Engineer: The target is a bacterial response regulatory domain-containing protein: MARILIVDDDPDIVEAGTLFLEKEGHTVGAAYSRPEGMEAMATFKPDLLILDVMMEQPDDGFRMAQDLRRAGHTLPILMLTSVATASGLAFGKDDEMVPVDDFTAKPVEPAELVAKVARLLAAPSTPGR

The starting design is a 79-residue minibinder: SEKAALKYAADLIFVSMMFIVTKYPGMDKEELREFAEELQKVVREIKDPDVMMREGKEILRRMLRDAGQDPDKLEELMQ

Predicted complex (target, then binder):
């Protein structure tokens, strides 16, 4: 059981992700923009962040992830993408250029989302942070 | 729609950048910052998704070349 924040400007994505993750016993928070997401980081204090790339600006998700790493946040970040080929890739860490830990493709597969969240929550803390 | 096409292009550009950095980790950090700034400028300023994709791919090819890789490898990475 964990506190999971979903940040995506599409309310259907947030609703579906919430349903899948609450069914697994997680507490789910929602934000629909980068400013709302940044505020929720302080107020909801999630254990894991699910983050879309484009919101108001095309780089909002990438920028938010960079800002969180620069601020010292080390929580797992799972990025939602329109690009299926990124799914399941293992990424090395670079807090500025690769500020996220994994990707999952849209449309969101429930089993894939649940499995990736579980794996990221089980991972030891990242040494370089 | 135009917004959906821009979203796809921006997603592909950033995912490809992060994949290159992950796969070829020996690149100079200041050079990586410069490439990332160029890519961010492309996605923020270009409102034609085909132009955004073309310009973003050109920057990504330069990243591959600087990583000592064949720039034509980009097409394989994006598949």

Where do they meet?

Analyst: The binder's first two helices cover a loop-rich site. The target offers hydrophobic side chains such as Phe62, Val83, Met97 and Phe103, alongside acidic Asp52, Asp59 and Glu96. All structures and binding effects here are computed, and would take experiments to confirm.

Engineer: Binder Asp11 hydrogen-bonds to target Ser82, Val15 rests against target Thr81, Ala86 and Phe103, and Leu32 meets target Met97. If the design acquires D11W, V15Y and L32W, which way does binding move?

Analyst: Sharply downward, the prediction says, with no reliable pose. Three bulky aromatics may overcrowd the interface. The start remains the working design.

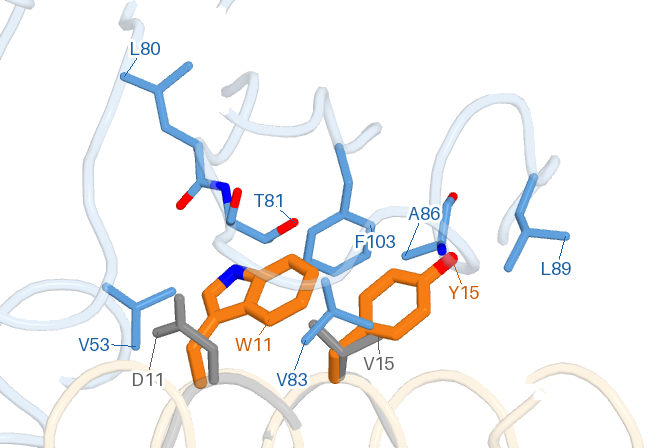
D11W and V15Y overlaid on the earlier pose, with old side chains gray, new ones orange, and target residues including Val53, Thr81 and Phe103 blue. In every panel, a dashed line is a polar contact in that particular model; the text follows the consensus of the predictions, so the two can differ.

Engineer: Binder Lys29, on helix 2, only grazes target Asp94. How would a candidate carrying K29Y fare?

Analyst: It is predicted to fare far worse, and its placement is uncertain. That faint contact doesn't explain so large a drop.

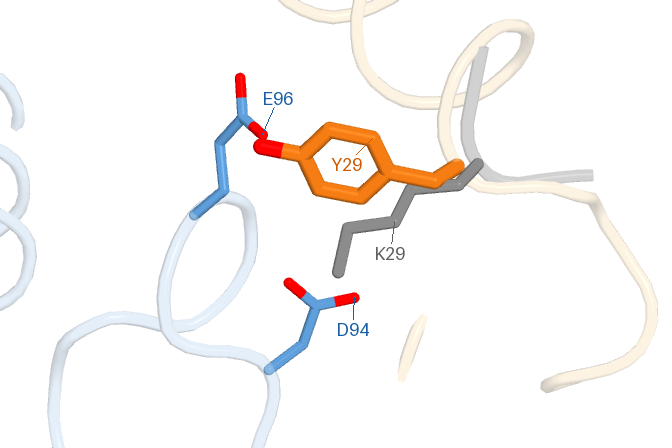
K29Y overlaid on the earlier pose, beside target Asp94 and Glu96.

Engineer: Binder Val21 touches target Met97 and Val98, while Arg33 and Arg44 form salt bridges with target Glu96 and Asp59, respectively. Do V21W, R33N and R44K leave binding intact?

Analyst: No, predicted binding is badly impaired, and no clear pose emerges. Losing the charge at 33 or adding bulk at 21 could be responsible, though the mutations aren't separated.

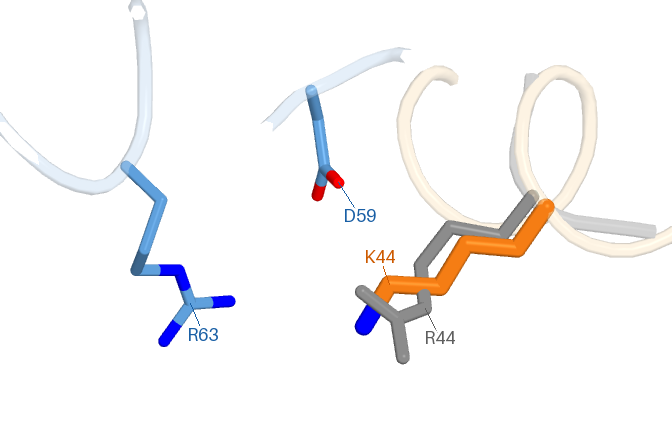
R44K overlaid on the earlier pose, beside target Asp59 and Arg63.

Engineer: Gain, loss or no change from R44E alone, replacing the arginine paired with target Asp59?

Analyst: A large predicted loss. The geometry is unresolved, but an acid facing an acid probably turns attraction into repulsion.

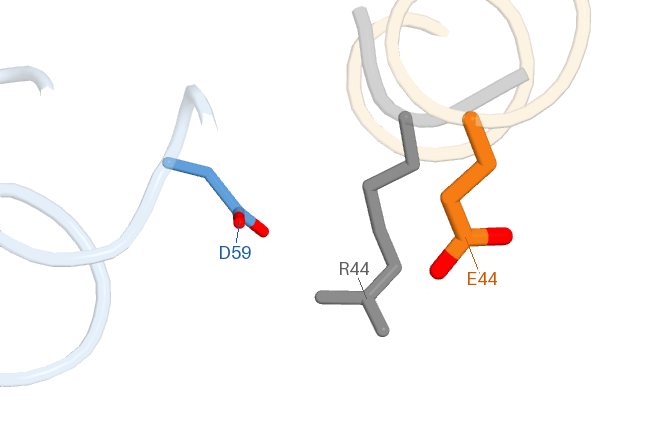
R44E overlaid on the earlier pose, beside target Asp59.

Engineer: Tell me if D11Y with K29R compromises binding. The old aspartate contacts target Val53 and Ser82, and the lysine brushes target Asp94.

Analyst: Yes, predicted binding is severely compromised, leaving no dependable pose. K29R keeps its charge, so I suspect the tyrosine ring, replacing a small hydrogen-bonding group.

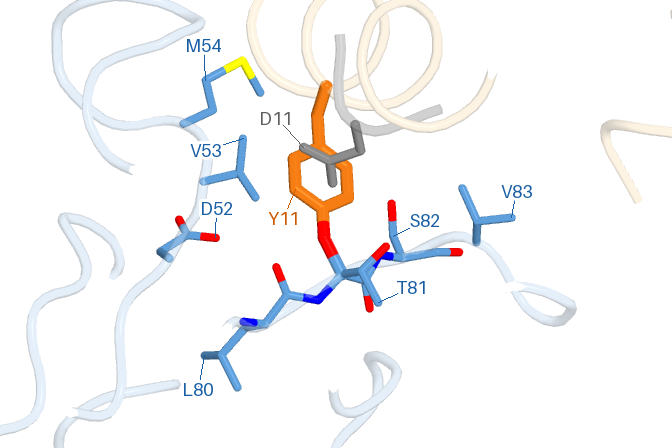
D11Y near target Asp52, Val53 and Ser82.

Engineer: Binder Asp11 bonds to target Ser82, and Leu12 leans on target Val83. Supposing D11V and L12G, where does binding go?

Analyst: Downward, as modelled, with no trustworthy new contacts. Valine's side chain cannot hydrogen-bond, and glycine may both remove packing and loosen helix 1.

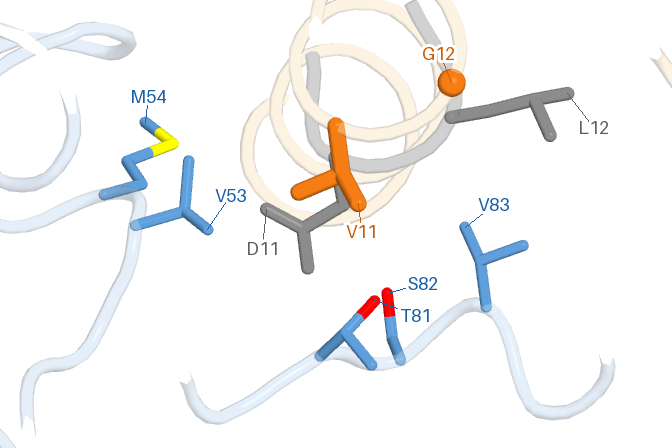
D11V and L12G near target Val53, Ser82 and Val83.

Engineer: Binder Arg33 pairs with target Glu96, and Gln40 hydrogen-bonds to target Asp59 while touching Phe62. Were the binder to carry R33I and Q40M, how would it compare?

Analyst: It is expected to do worse than the working design. The pose is uncertain, but two hydrophobic replacements probably deprive the target's acids of their polar partners.

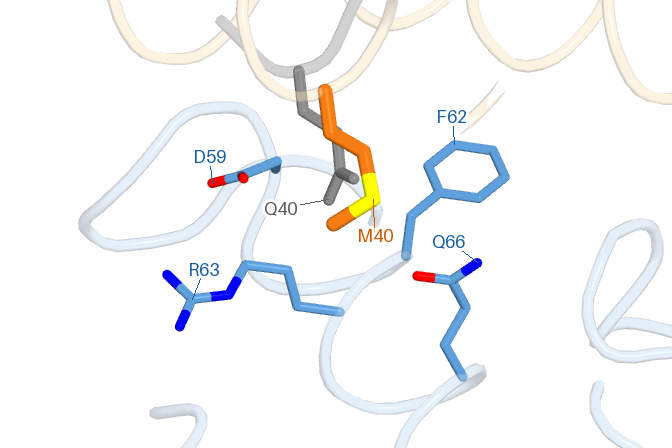
Q40M near target Asp59, Phe62 and Arg63.

Engineer: Binder Lys7 bridges to target Asp52 and bonds to the Met54 backbone. Binder Phe14 lies against target Phe62 and Asp59, the partner of binder Arg44. Does binding survive K7A, F14W and R44D intact?

Analyst: No, it suffers greatly in the prediction, with no settled pose. An acid at 44 may be enough, as with R44E, so the other mutations are hard to judge.

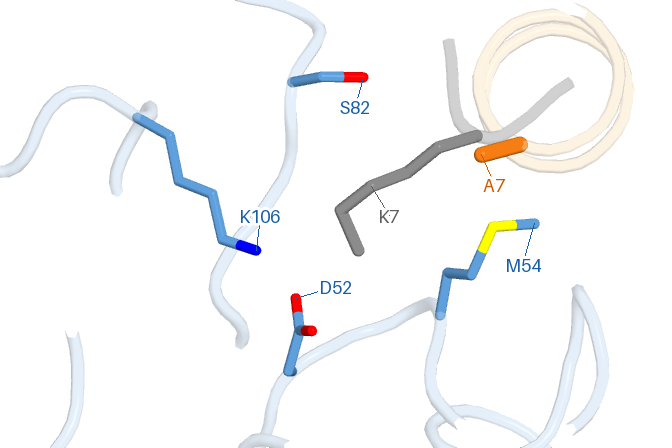
K7A near target Asp52, Met54 and Lys106.

Engineer: Binder Val15 sits among target Thr81, Ala86 and Phe103. Is V15S a gain, a loss or neither?

Analyst: A computed loss, without a reliable pose. Serine is probably too small and polar for this largely hydrophobic patch.

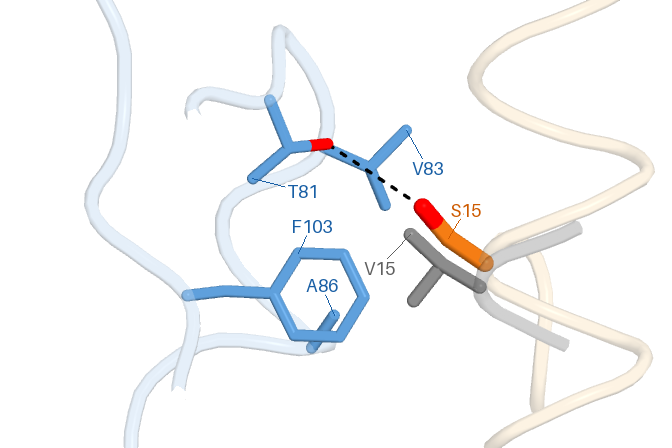
V15S near target Thr81, Ala86 and Phe103.

Engineer: Tell me whether D11E and L12F compromise binding, given that the old residues contact target Val53, Ser82 and Val83.

Analyst: No, predicted binding is about the same, and the working design stays. Binder Glu11 keeps the bond to target Ser82's backbone and adds one to Thr81, but approaches the target's acidic Asp52. Binder Phe12 only skims target Val83. Elsewhere, binder Met18 reaches target Val100, while binder Gln40 loses its hydrogen bond. These changes may cancel.

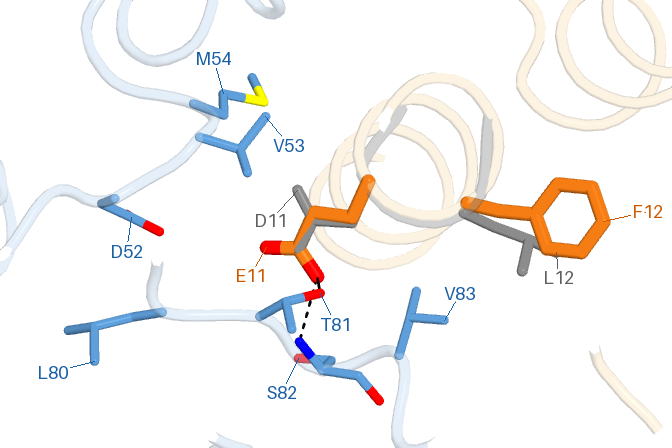
D11E and L12F near target Asp52, Thr81, Ser82 and Val83.

Engineer: Binder Lys29 grazes target Asp94, and Arg33 bridges to target Glu96. With K29H and R33H, which direction would binding take?

Analyst: Downward, by prediction, with the placement unclear. Histidine is shorter and mostly uncharged, so it likely suits this acidic loop less well.

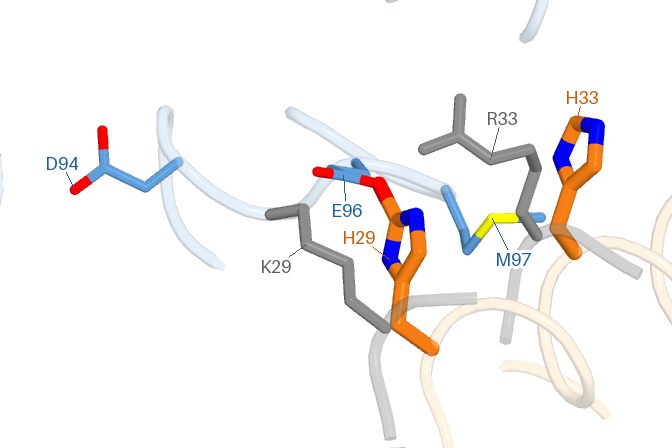
K29H and R33H near target Asp94, Glu96 and Met97.

Engineer: Binder Lys3 scarcely reaches target Asp9, Tyr8 covers target Ser82 and Val83, and Asp11 bonds to that serine. How would K3E, Y8E and D11L fare?

Analyst: Far worse than the working design, in the prediction. No pose is dependable, but losing aromatic packing and hydrogen bonds on the same target loop is a plausible cause.

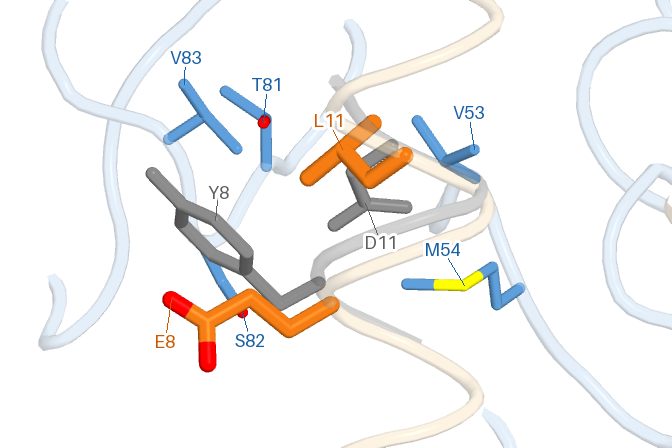
D11L and Y8E near target Val53, Ser82 and Val83.

Engineer: Binder Asp11 meets target Val53 and Ser82, and Phe14 meets target Asp59 and Phe62. Do D11E and F14I leave binding intact?

Analyst: Yes, and they are predicted to improve it, so this becomes the working design. Binder Glu11 hydrogen-bonds to target Thr81 and the Ser82 backbone, though it lies near Asp52. Binder Ile14 makes only light contact, and Lys7 loses its salt bridge, but binder Ala10, Val15 and Met18 gain packing. The longer acid and smaller hydrophobe may let helix 1 seat better; neither is isolated.

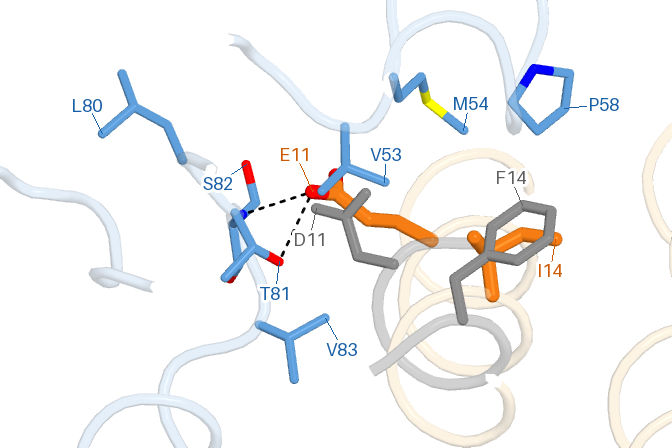
D11E and F14I near target Val53, Pro58, Thr81 and Ser82.

Engineer: Binder Thr22 now bonds to target Gly92's backbone and touches Lys93 and Val98. Gain, loss or no change from T22A?

Analyst: A predicted gain, and it is carried forward. Binder Ala22 nestles against target Phe91, while binder Ile14 picks up target Val53 and Phe62, though some other packing goes. A smaller side chain may fit this loop well enough to outweigh the lost hydrogen bond.

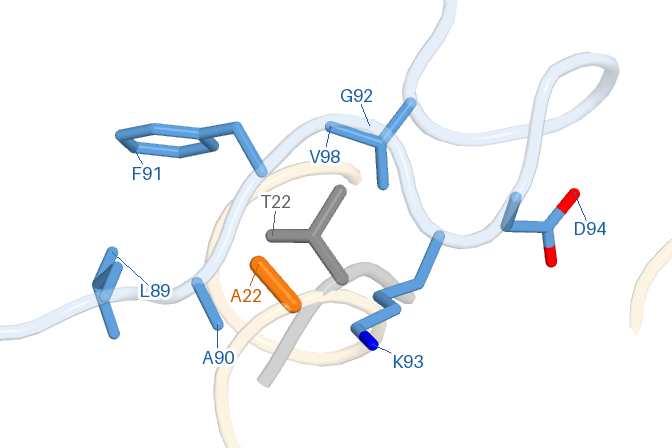
T22A near target Phe91, Gly92 and Val98.

Engineer: Binder Met18 contacts target Phe62 and Phe103, and binder Phe19 contacts target Thr85, Leu89, Phe91 and Phe103. Tell me if M18F with F19A compromises binding.

Analyst: Yes, heavily, according to the prediction, and no firm pose remains. A rigid ring may not fit where flexible methionine does, while alanine likely leaves a hydrophobic patch uncovered.

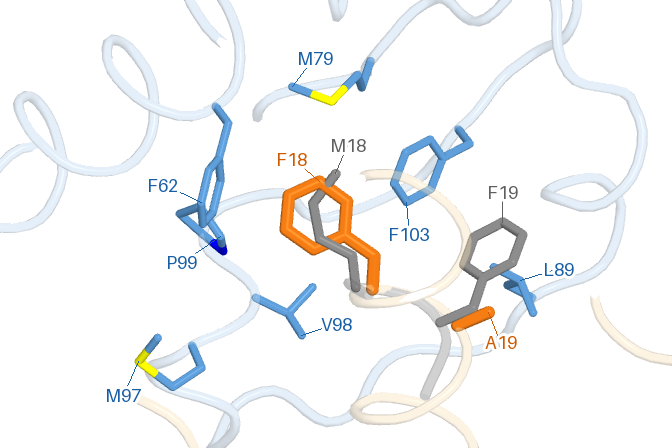
M18F and F19A near target Phe62, Leu89 and Phe103.

Engineer: Binder Leu12 touches target Val83, and Arg33 pairs with target Glu96 while resting on Met97. If the working design takes L12I and R33V, where does binding head?

Analyst: Steeply downward, as computed, with no clear pose. I suspect the lost salt bridge: every candidate replacing binder Arg33 does worse, although none changes it alone.

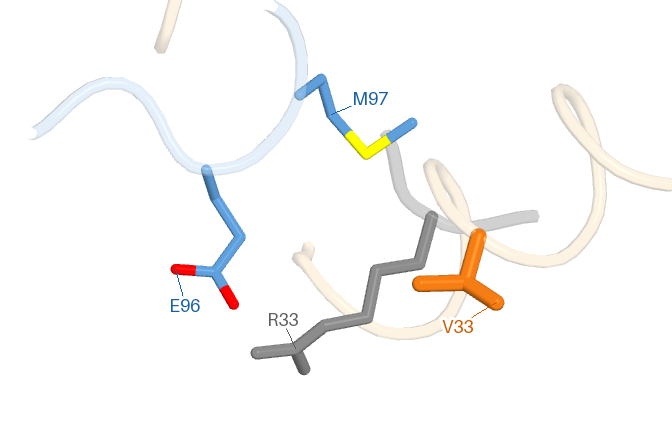
R33V near target Glu96 and Met97.

Engineer: Binder Val21 touches target Asp94, Met97 and Val98. Binder Ala36 also meets that methionine, and Asp66, on helix 3, has no lasting target contact. How would V21P, A36Q and D66A fare?

Analyst: Far better, by prediction, and all three join the working design. Binder Pro21 keeps contact with target Val98. Binder Gln36 lies against target Phe62 and Met97 and hydrogen-bonds to the latter's backbone, while binder Lys29 gains a salt bridge with target Glu96. Binder Ala66 still makes no steady contact. Glutamine's reach is a plausible explanation, but the credit cannot be divided.

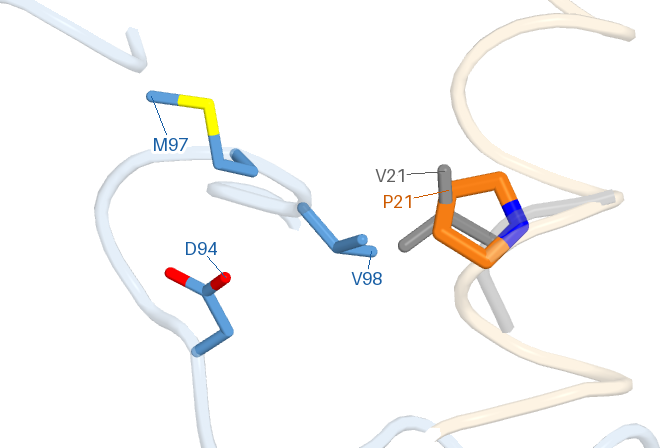
V21P near target Asp94, Met97 and Val98.

Engineer: Which design comes out best overall?

Analyst: The one carrying D11E, F14I, V21P, T22A, A36Q and D66A, with a confidently modelled interface and far better predicted binding than the start: SEKAALKYAAELIIVSMMFIPAKYPGMDKEELREFQEELQKVVREIKDPDVMMREGKEILRRMLRAAGQDPDKLEELMQ

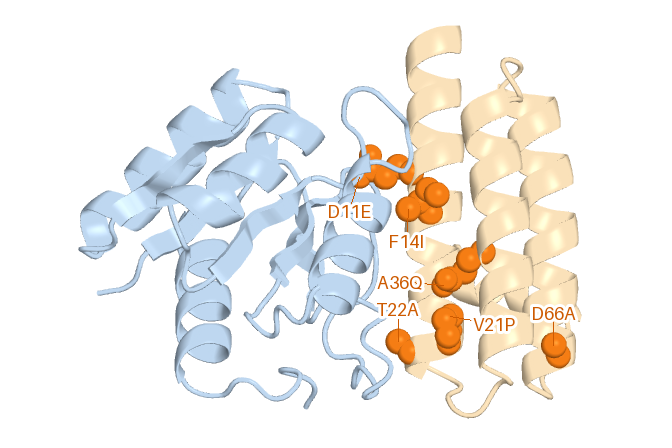
The whole final complex, with the target pale blue, the binder pale orange and side chains that differ from the start as orange spheres.

Engineer: What does this target want from a binder?

Analyst: On helix 1, the predictions favor an acid at 11 that hydrogen-bonds to the target's Thr81–Ser82 stretch. They favor hydrophobic side chains at 14, 15, 18 and 19, against target Val53, Phe62, Leu89 and Phe103, and a small one at 22, beside target Phe91.

On helix 2, they favor arginines at 33 and 44 facing target Glu96 and Asp59, with lysine kept at 29. Hydrogen-bonding glutamines at 36 and 40 also feature, though neither is tested alone.

They disfavor an acid at 44, serine at 15 and tyrosine at 29. On the weaker evidence of combined mutations, they also argue against hydrophobic or aromatic residues at 11, replacing binder Arg33, and pairing M18F with F19A.